The target is the TY-Chap N-terminal domain-containing protein from Actinomycetes bacterium.

Target sequence: MESTIFEYLASRKGKQFTIESLSNVYTGIYFQGYSEPGGYITVEAASNISVKPPLDADNRKGLIKIGWEPPSDGLPNFIKFLDLKESENAEIAKLFVETLQDGYKLEIGTFKVEV

Starting minibinder sequence: SIKARRIVLRIILQKGYIQRLVREIRENPGVSEEFRQSTKDLKTNLIAVIKKHIKKYPEAKAELEAILAEVKAL

The two are predicted to dock like this:
């Protein structure tokens, strides 16, 4: 799973990317990112605007504990601003897997990644 | 400013998500009315967000107006 995400990130074109997580538990879980020169990357994780059934307080607490900023300014998703260098794809892939497991609380056998 | 740039990036990301939903509707005409309405609601919300931030961040107005036009065209 982490390697599948890494391979997608390594092969993508352009500055913006989207990764959808398919699960038997939730619909509407996704990640997005936008890369800027100098290794600055903005990433976001889906929130209750798209996720069904809705995320609960334990999910939100887990996302915040990982370091996601909660939704604000009328924009619905959790956000992180990253300053990454040459290993950016590996660190982003690791973050997304950690977010699935420790934020959304998905067991390994209950989700798939579709890029 | 950094705050203005961060808002622009978050708006760009939401536009990209809506673009993906619009593409799904085009490629799969049988999607539910709920899915279509949900996509419209996301577009309406993003339009409102962009208009609000044009007022809040005059230094980003030109870029935000360009993004607004793109979102309205989706």
């Amino acid at each position: 799973m982490e390697s599948t995400i890494f391979e997608y990130l390594a092969s993508r074109k352009g500055k913006q990317f989207t990764i959808e997580s398919l699960s038997n538990v939730y619909t509407g879980i996704y990640f997005q990112g936008y890369s800027e020169p100098g290794g600055y990357i903005t990433v976001e994780a889906a929130s209750n605007i798209s996720v069904k059934p809705p995320l609960d307080a334990d999910n939100r607490k887990g996302l915040i504990k990982i370091g996601w900023e909660p939704p604000s300014d009328g924009l619905p998703n959790f956000i992180k601003f990253l300053d990454l260098k040459e290993s950016e794809n590996a660190e982003i892939a690791k973050l997304f897997v950690e977010t699935l497991q420790d934020g959304y609380k998905l067991e390994i056998g209950t989700f798939k990644v579709e890029v | 400013s950094i705050k203005a740039r961060r808002i622009v990036l978050r708006i760009i990301l939401q536009k990209g998500y809506i673009q993906r939903l619009v593409r799904e509707i085009r490629e799969n005409p049988g999607v539910s009315e709920e899915f279509r309405q949900s996509t419209k609601d996301l577009k309406t919300n993003l339009i409102a967000v962009i208009k609000k931030h044009i007022k809040k961040y005059p230094e980003a107005k030109a870029e935000l107006e360009a993004i607004l036009a793109e979102v309205k065209a989706l």

All structures and binding effects described here are computed predictions that experiments would have to confirm.

## Candidate 1: R6F, L9M, R10Y, Q14S

Together, R6F, L9M, R10Y and Q14S in the binder's first helix were predicted to be severely damaging. In the starting design, Arg6 had touched the target's Phe81, Leu9 its Tyr34 and Glu36, and Gln14 its Pro76. Binder Arg10 had engaged a target loop, hydrogen bonding with Ser72 and forming a salt bridge to Asp73 that tyrosine cannot make. The candidate could not be placed reliably, so no single swap could be blamed, and the starting design remained the current lead.

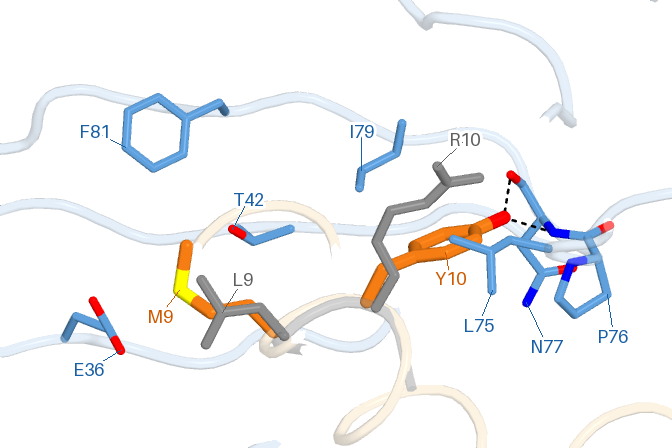
R10Y and L9M (old side chains gray, new ones orange) are shown with target Glu36, Leu75, Ile79 and Phe81 (blue). Dashes in these pictures mark polar contacts in a single prediction; the text goes by what most predictions agree on, which may be fewer bonds.

## Candidate 2: R6V

R6V alone was computed to be unfavorable. The binder's long arginine had rested against Phe81 on a target strand, whereas valine made no lasting contact, probably for lack of reach.

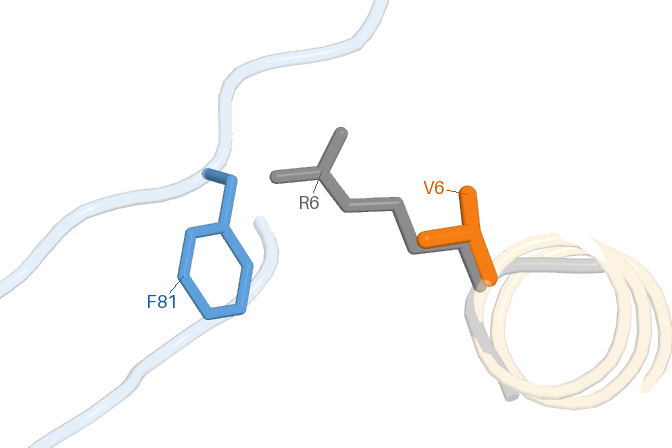
R6V is shown beside target Phe81.

## Candidate 3: R6A, L13I, Y17S, K56D

The combination of R6A, L13I, Y17S and K56D was predicted to be highly damaging. Binder Leu13 had nestled among the target's strands, touching Gln16, Gln32, Gly33, Tyr34, Thr42 and Glu44, while Tyr17 lay against target Tyr30. Lys56, in the binder's second helix, had only grazed target Asp73. No dependable binding arrangement emerged. Shrinking positions 6 and 17 while reshaping position 13 may have removed too much matching surface.

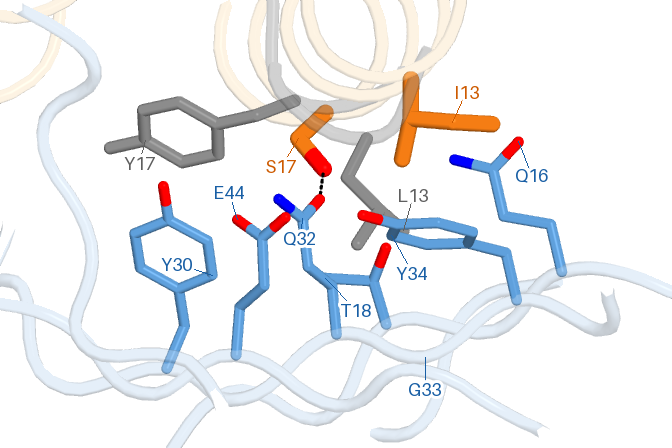
L13I and Y17S appear with target Tyr30, Gln32, Tyr34 and Glu44.

## Candidate 4: R6T, R10K, L13N, E34A

R6T, R10K, L13N and E34A were jointly computed to be strongly unfavorable. Binder Thr6 still met target Phe81. Lys10 kept the salt bridge to target Asp73 but lost arginine's contacts with the Ser72 backbone and Phe81. Asn13 gained a hydrogen bond to target Glu44 while giving up much of leucine's packing, plausibly a poor trade. Binder position 34 stayed out of contact, and the backbone of binder Tyr17 lost its hydrogen bond to target Gln32.

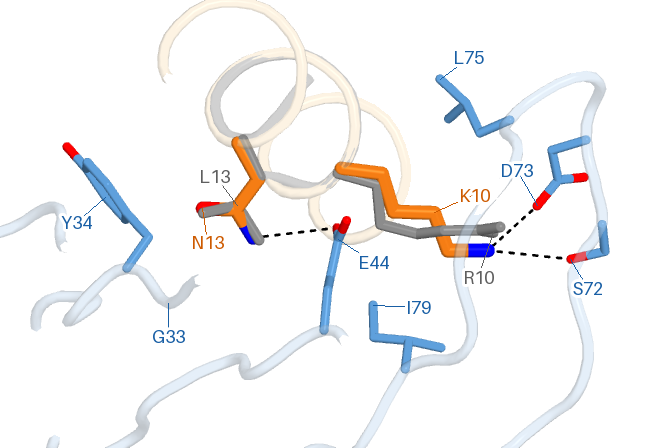
L13N and R10K are drawn with target Tyr34, Glu44, Ser72 and Asp73.

## Candidate 5: R6F

On its own, R6F was predicted to be damaging. Phenylalanine preserved the contact with target Phe81, although the bond from binder Tyr17 to target Gln32 disappeared. Pairing aromatic rings apparently did not replace what arginine supplied.

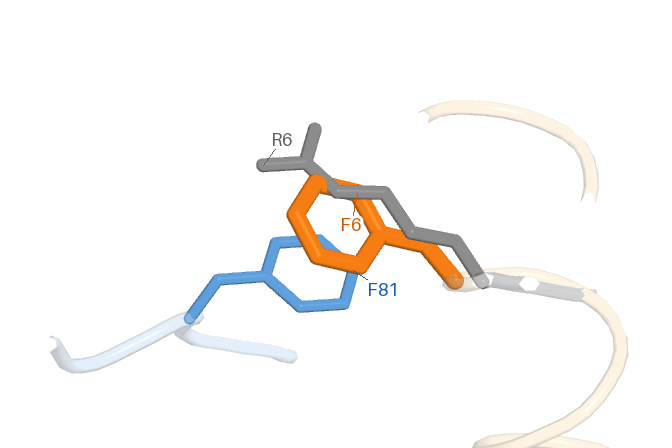
R6F appears next to target Phe81.

## Candidate 6: R6I

The R6I swap was computed to be unfavorable. Isoleucine also touched target Phe81, and binder Tyr17 again lost its backbone hydrogen bond. Hydrophobic contact seemed insufficient at position 6, where arginine's flexibility or positive charge may suit a target face bearing several acidic residues.

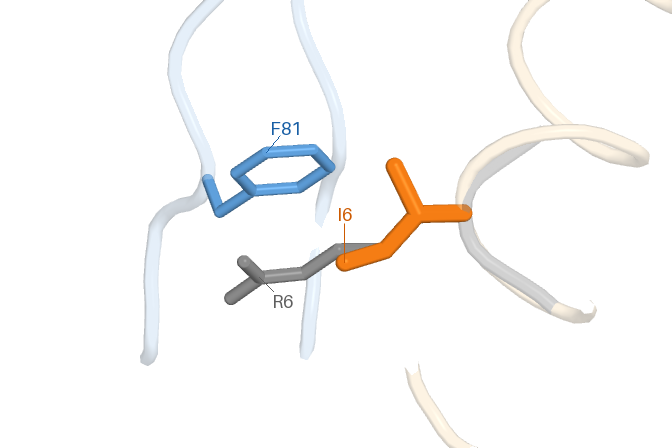
R6I is drawn with target Phe81.

## Candidate 7: L13H

L13H was predicted to be damaging. Histidine occupied the same site on the target's strands, adding a hydrogen bond to Thr42 and a contact with Val43 but losing Gln16. The backbone bond from binder Tyr17 also went. A flat, polar ring probably fitted less well than leucine, and a new hydrogen bond need not repay the cost of taking a polar group out of water.

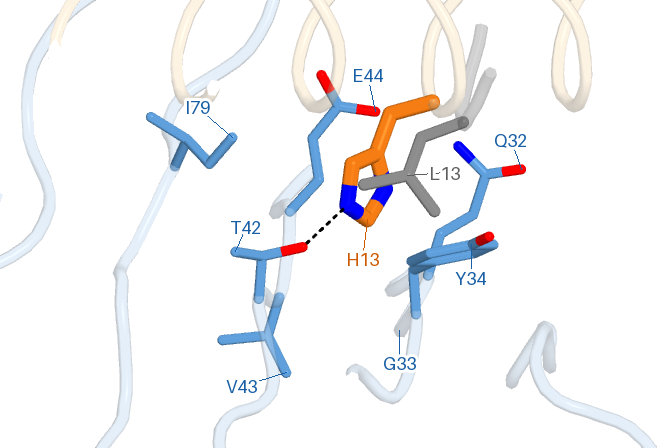
L13H is shown among target Gln32, Tyr34, Thr42, Val43 and Glu44.

## Candidate 8: Y17V

The effect of Y17V was computed to be unfavorable. Valine still touched target Tyr30 but lacked the backbone hydrogen bond to target Gln32. Nearby, binder Arg20 exchanged its salt bridge with target Glu20 for hydrogen bonds to Thr18 and Gln32. The loss of a broad aromatic surface, or that rearrangement, could explain the decline.

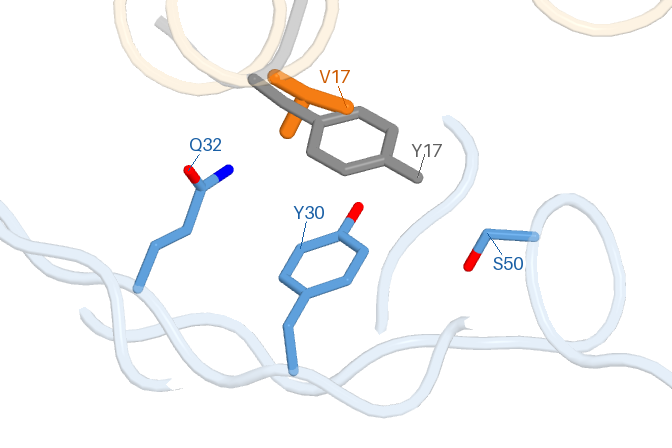
Y17V appears with target Tyr30, Gln32 and Ser50.

## Candidate 9: R6Y

R6Y was predicted to be damaging. Where arginine had leaned on target Phe81, tyrosine found no stable partner, and binder Tyr17 lost its bond to target Gln32. Size and a polar tip were apparently not enough to imitate arginine.

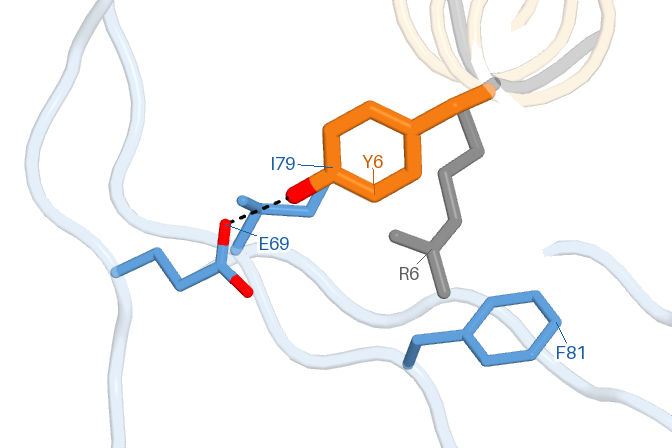
R6Y is shown with target Glu69, Ile79 and Phe81.

## Candidate 10: L9I

L9I was computed to be favorable, and this candidate became the current lead. Isoleucine retained leucine's contacts with target Tyr34 and Glu36 and also reached Thr42. Branching closer to the backbone probably fitted this part of the strand surface better. The bond between binder Tyr17 and target Gln32 vanished here too, so its loss alone was a weak explanation for the earlier setbacks.

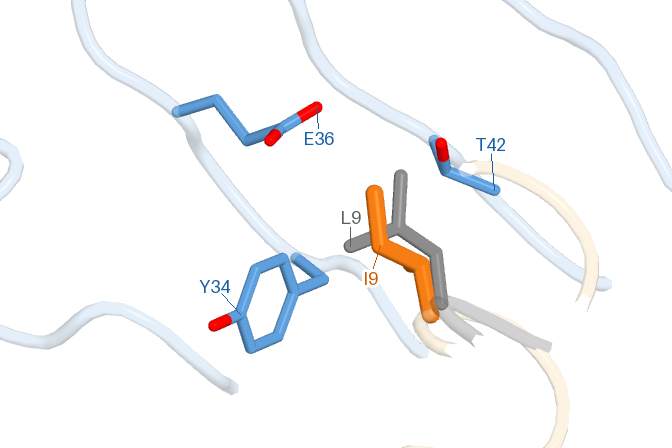
L9I is drawn with target Tyr34, Glu36 and Thr42.

## Candidate 11: L13Y

Added to the current lead, L13Y was predicted to be severely damaging. Leucine had sat closely against target Gln16, Gln32, Gly33, Tyr34 and Glu44, but with tyrosine the binder had no trustworthy placement. The ring may have been too large for a site so near the target's backbone.

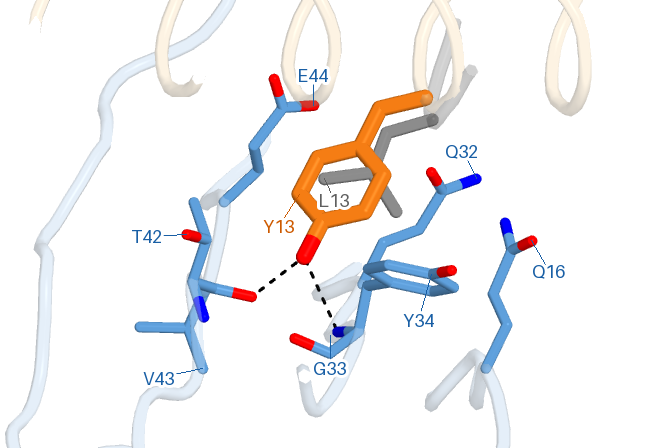
L13Y appears among target Gln16, Gln32, Gly33, Tyr34 and Glu44.

## Candidate 12: Q14Y

Q14Y was predicted to be advantageous and joined L9I in the current lead. Glutamine had touched target Pro76, while tyrosine reached both Pro76 and Ile49 on another loop. An aromatic ring plausibly suited these nonpolar side chains better than an amide did. The gain came despite lost contacts between binder Leu13 and target Gly33, and between binder Asn45 and Val49 and target Gly74.

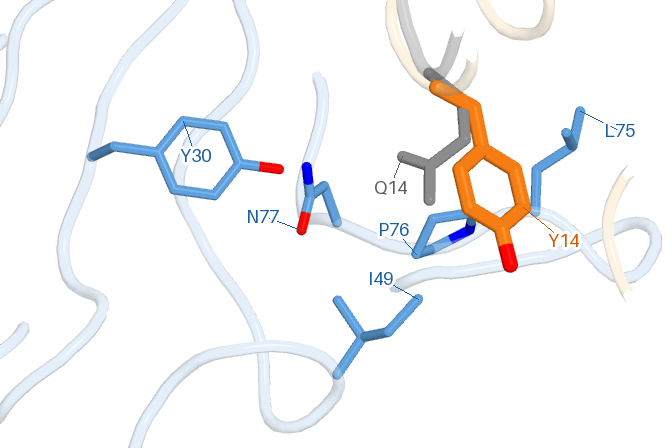
Q14Y is shown with target Tyr30, Ile49, Leu75 and Pro76.

## Candidate 13: Y14F, G16L, Y17W, E24K

As a group, Y14F, G16L, Y17W and E24K were computed to be favorable, and all were carried into the current lead. Along the binder's first helix, Phe14 kept target Pro76 but let go of Ile49. Leu16 settled against target Gln16 and Gln32, where glycine had scarcely reached Gln16. Trp17 retained target Tyr30, traded Ser50 for Thr18 and Glu20, and restored the backbone bond to Gln32.

Binder Glu24 had lacked a regular partner, but Lys24 formed a salt bridge with target Glu20, as did binder Arg20. Broader coverage of the strands and better charge pairing may both have helped, though no swap's share was isolated.

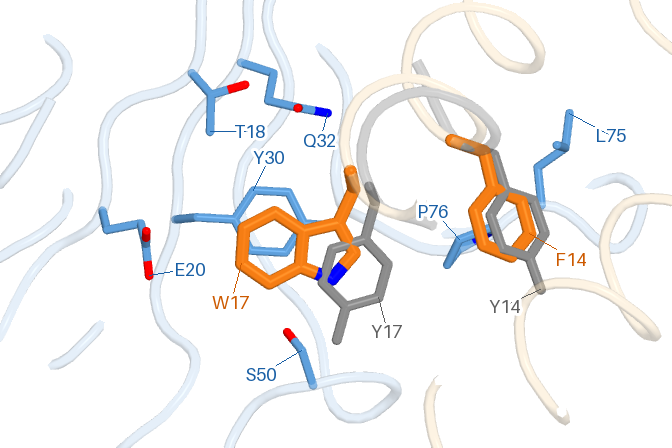
Y17W and Y14F are drawn with target Thr18, Glu20, Tyr30, Gln32 and Pro76.

## Candidate 14: W17R

Relative to the new current lead, W17R was computed to be unfavorable. Arginine kept target Tyr30 and formed a salt bridge with Glu20, but lost the Thr18 contact and the bond to Gln32. Binder Arg20 also lost its hydrogen bond to the backbone of target Val115. Extra positive charge seemed a poor substitute for tryptophan's broad ring.

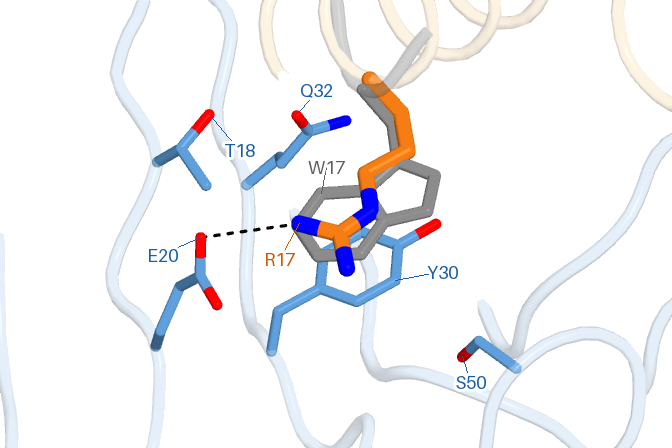
W17R appears with target Thr18, Glu20, Tyr30 and Gln32.

## Candidate 15: R6L, R10V, L16R, R20K

Combining R6L, R10V, L16R and R20K was predicted to be highly damaging. Binder Leu6 still met target Phe81, and Val10 still touched target Leu75 and Ile79, but the polar links to Ser72 and Asp73 were gone. Binder Ile7 and Ile11 also lost contact with that loop. Arg16 gained a hydrogen bond to target Thr18 while leaving Gln32, and Lys20 lost arginine's links to target Glu20 and Val115. Removing polar anchors at both positions 10 and 20 was a plausible cause.

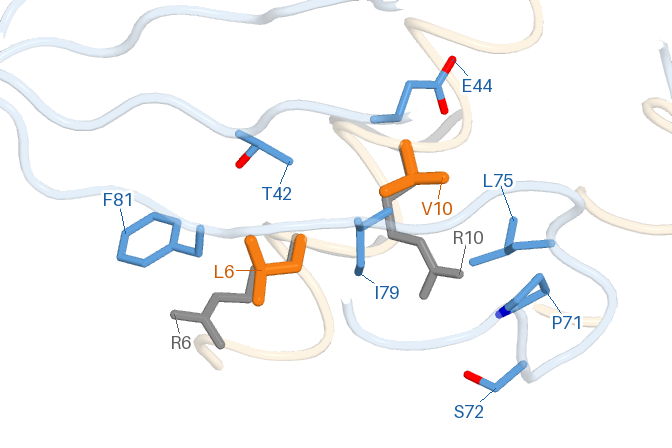
R10V and R6L are shown with target Ser72, Leu75, Ile79 and Phe81.

## Candidate 16: R5H, R6Q, I12L, W17N

The set R5H, R6Q, I12L and W17N was computed to be strongly unfavorable. Binder His5 replaced a salt bridge to target Glu36 with a hydrogen bond and packing, while Gln6 and Leu12 kept their respective target partners, Phe81 and Tyr34. Asn17 hydrogen bonded to target Tyr30 but gave up Thr18, Glu20 and Gln32. Reduced positive charge and a smaller surface at position 17 may each have contributed.

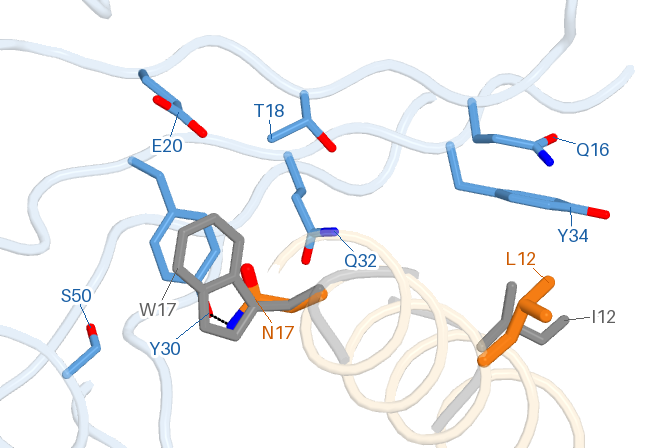
W17N and I12L appear with target Thr18, Glu20, Tyr30, Gln32 and Tyr34.

## Candidate 17: L42M

L42M was predicted to be tolerated, with essentially no change, so the current lead was kept. From the binder's second helix, methionine touched target Ile49 just as leucine had, suggesting that either nonpolar side chain could serve.

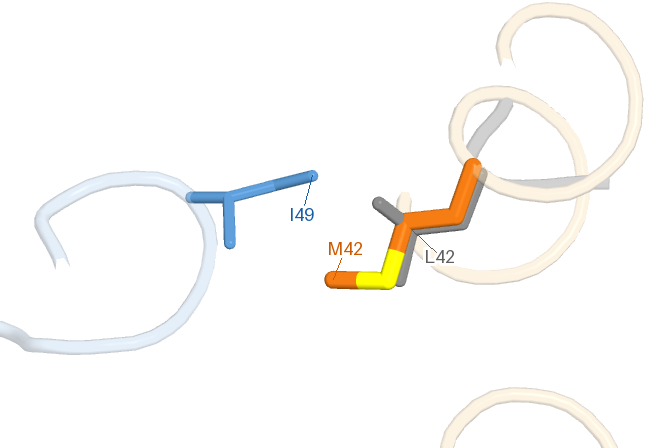
L42M is drawn beside target Ile49.

## Candidate 18: K56W

K56W was computed to be neutral and was not carried forward. Binder Lys56 had only brushed target Asp73, and tryptophan made no persistent contact, so its extra bulk apparently had nothing to work against.

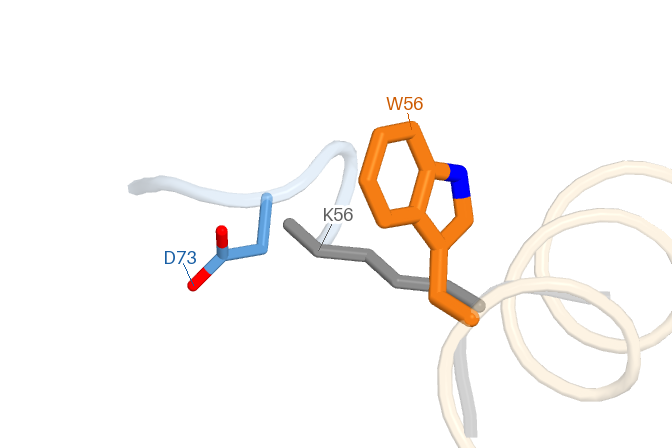
K56W is shown with target Asp73.

## The final design and the target's preferences

Candidate 13 was the best overall, predicted to be far more favorable than the start and modelled with a confident interface. Its net swaps were L9I, Q14F, G16L, Y17W and E24K.

Final sequence: SIKARRIVIRIILFKLWIQRLVRKIRENPGVSEEFRQSTKDLKTNLIAVIKKHIKKYPEAKAELEAILAEVKAL

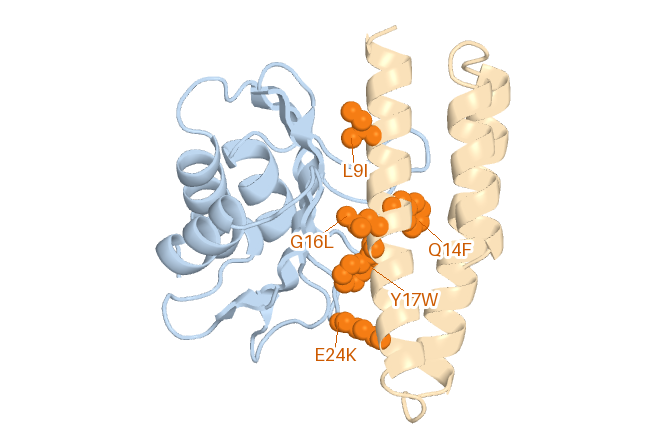
The whole final complex is shown with the target in pale blue, the binder in pale orange and the side chains that differ from the start as orange spheres.

The predictions favored a binder whose first helix laid nonpolar side chains across the target's strands. Isoleucine suited binder position 9, against target Tyr34, Glu36 and Thr42, and leucine suited position 13, over target Gly33. An aromatic ring at position 14 matched target Pro76. Binder Leu16 and Trp17 widened the coverage, with tryptophan preferred over arginine and the value of Leu16 known only in combination.

Around this core, the predictions favored positive charge: binder Arg5 for target Glu36, Arg10 for the target's Ser72 and Asp73, and Arg20 and Lys24 for target Glu20, although these positions were changed only in groups. Binder Arg6, beside target Phe81, outperformed every single replacement tried. The second helix played a supporting part, and individual swaps at positions 42 and 56 made little difference.

The predictions argued against hydrophobic or aromatic replacements at position 6, polar or bulky rings at 13, small side chains at 17, and giving up well-fitted packing merely to add a hydrogen bond or salt bridge.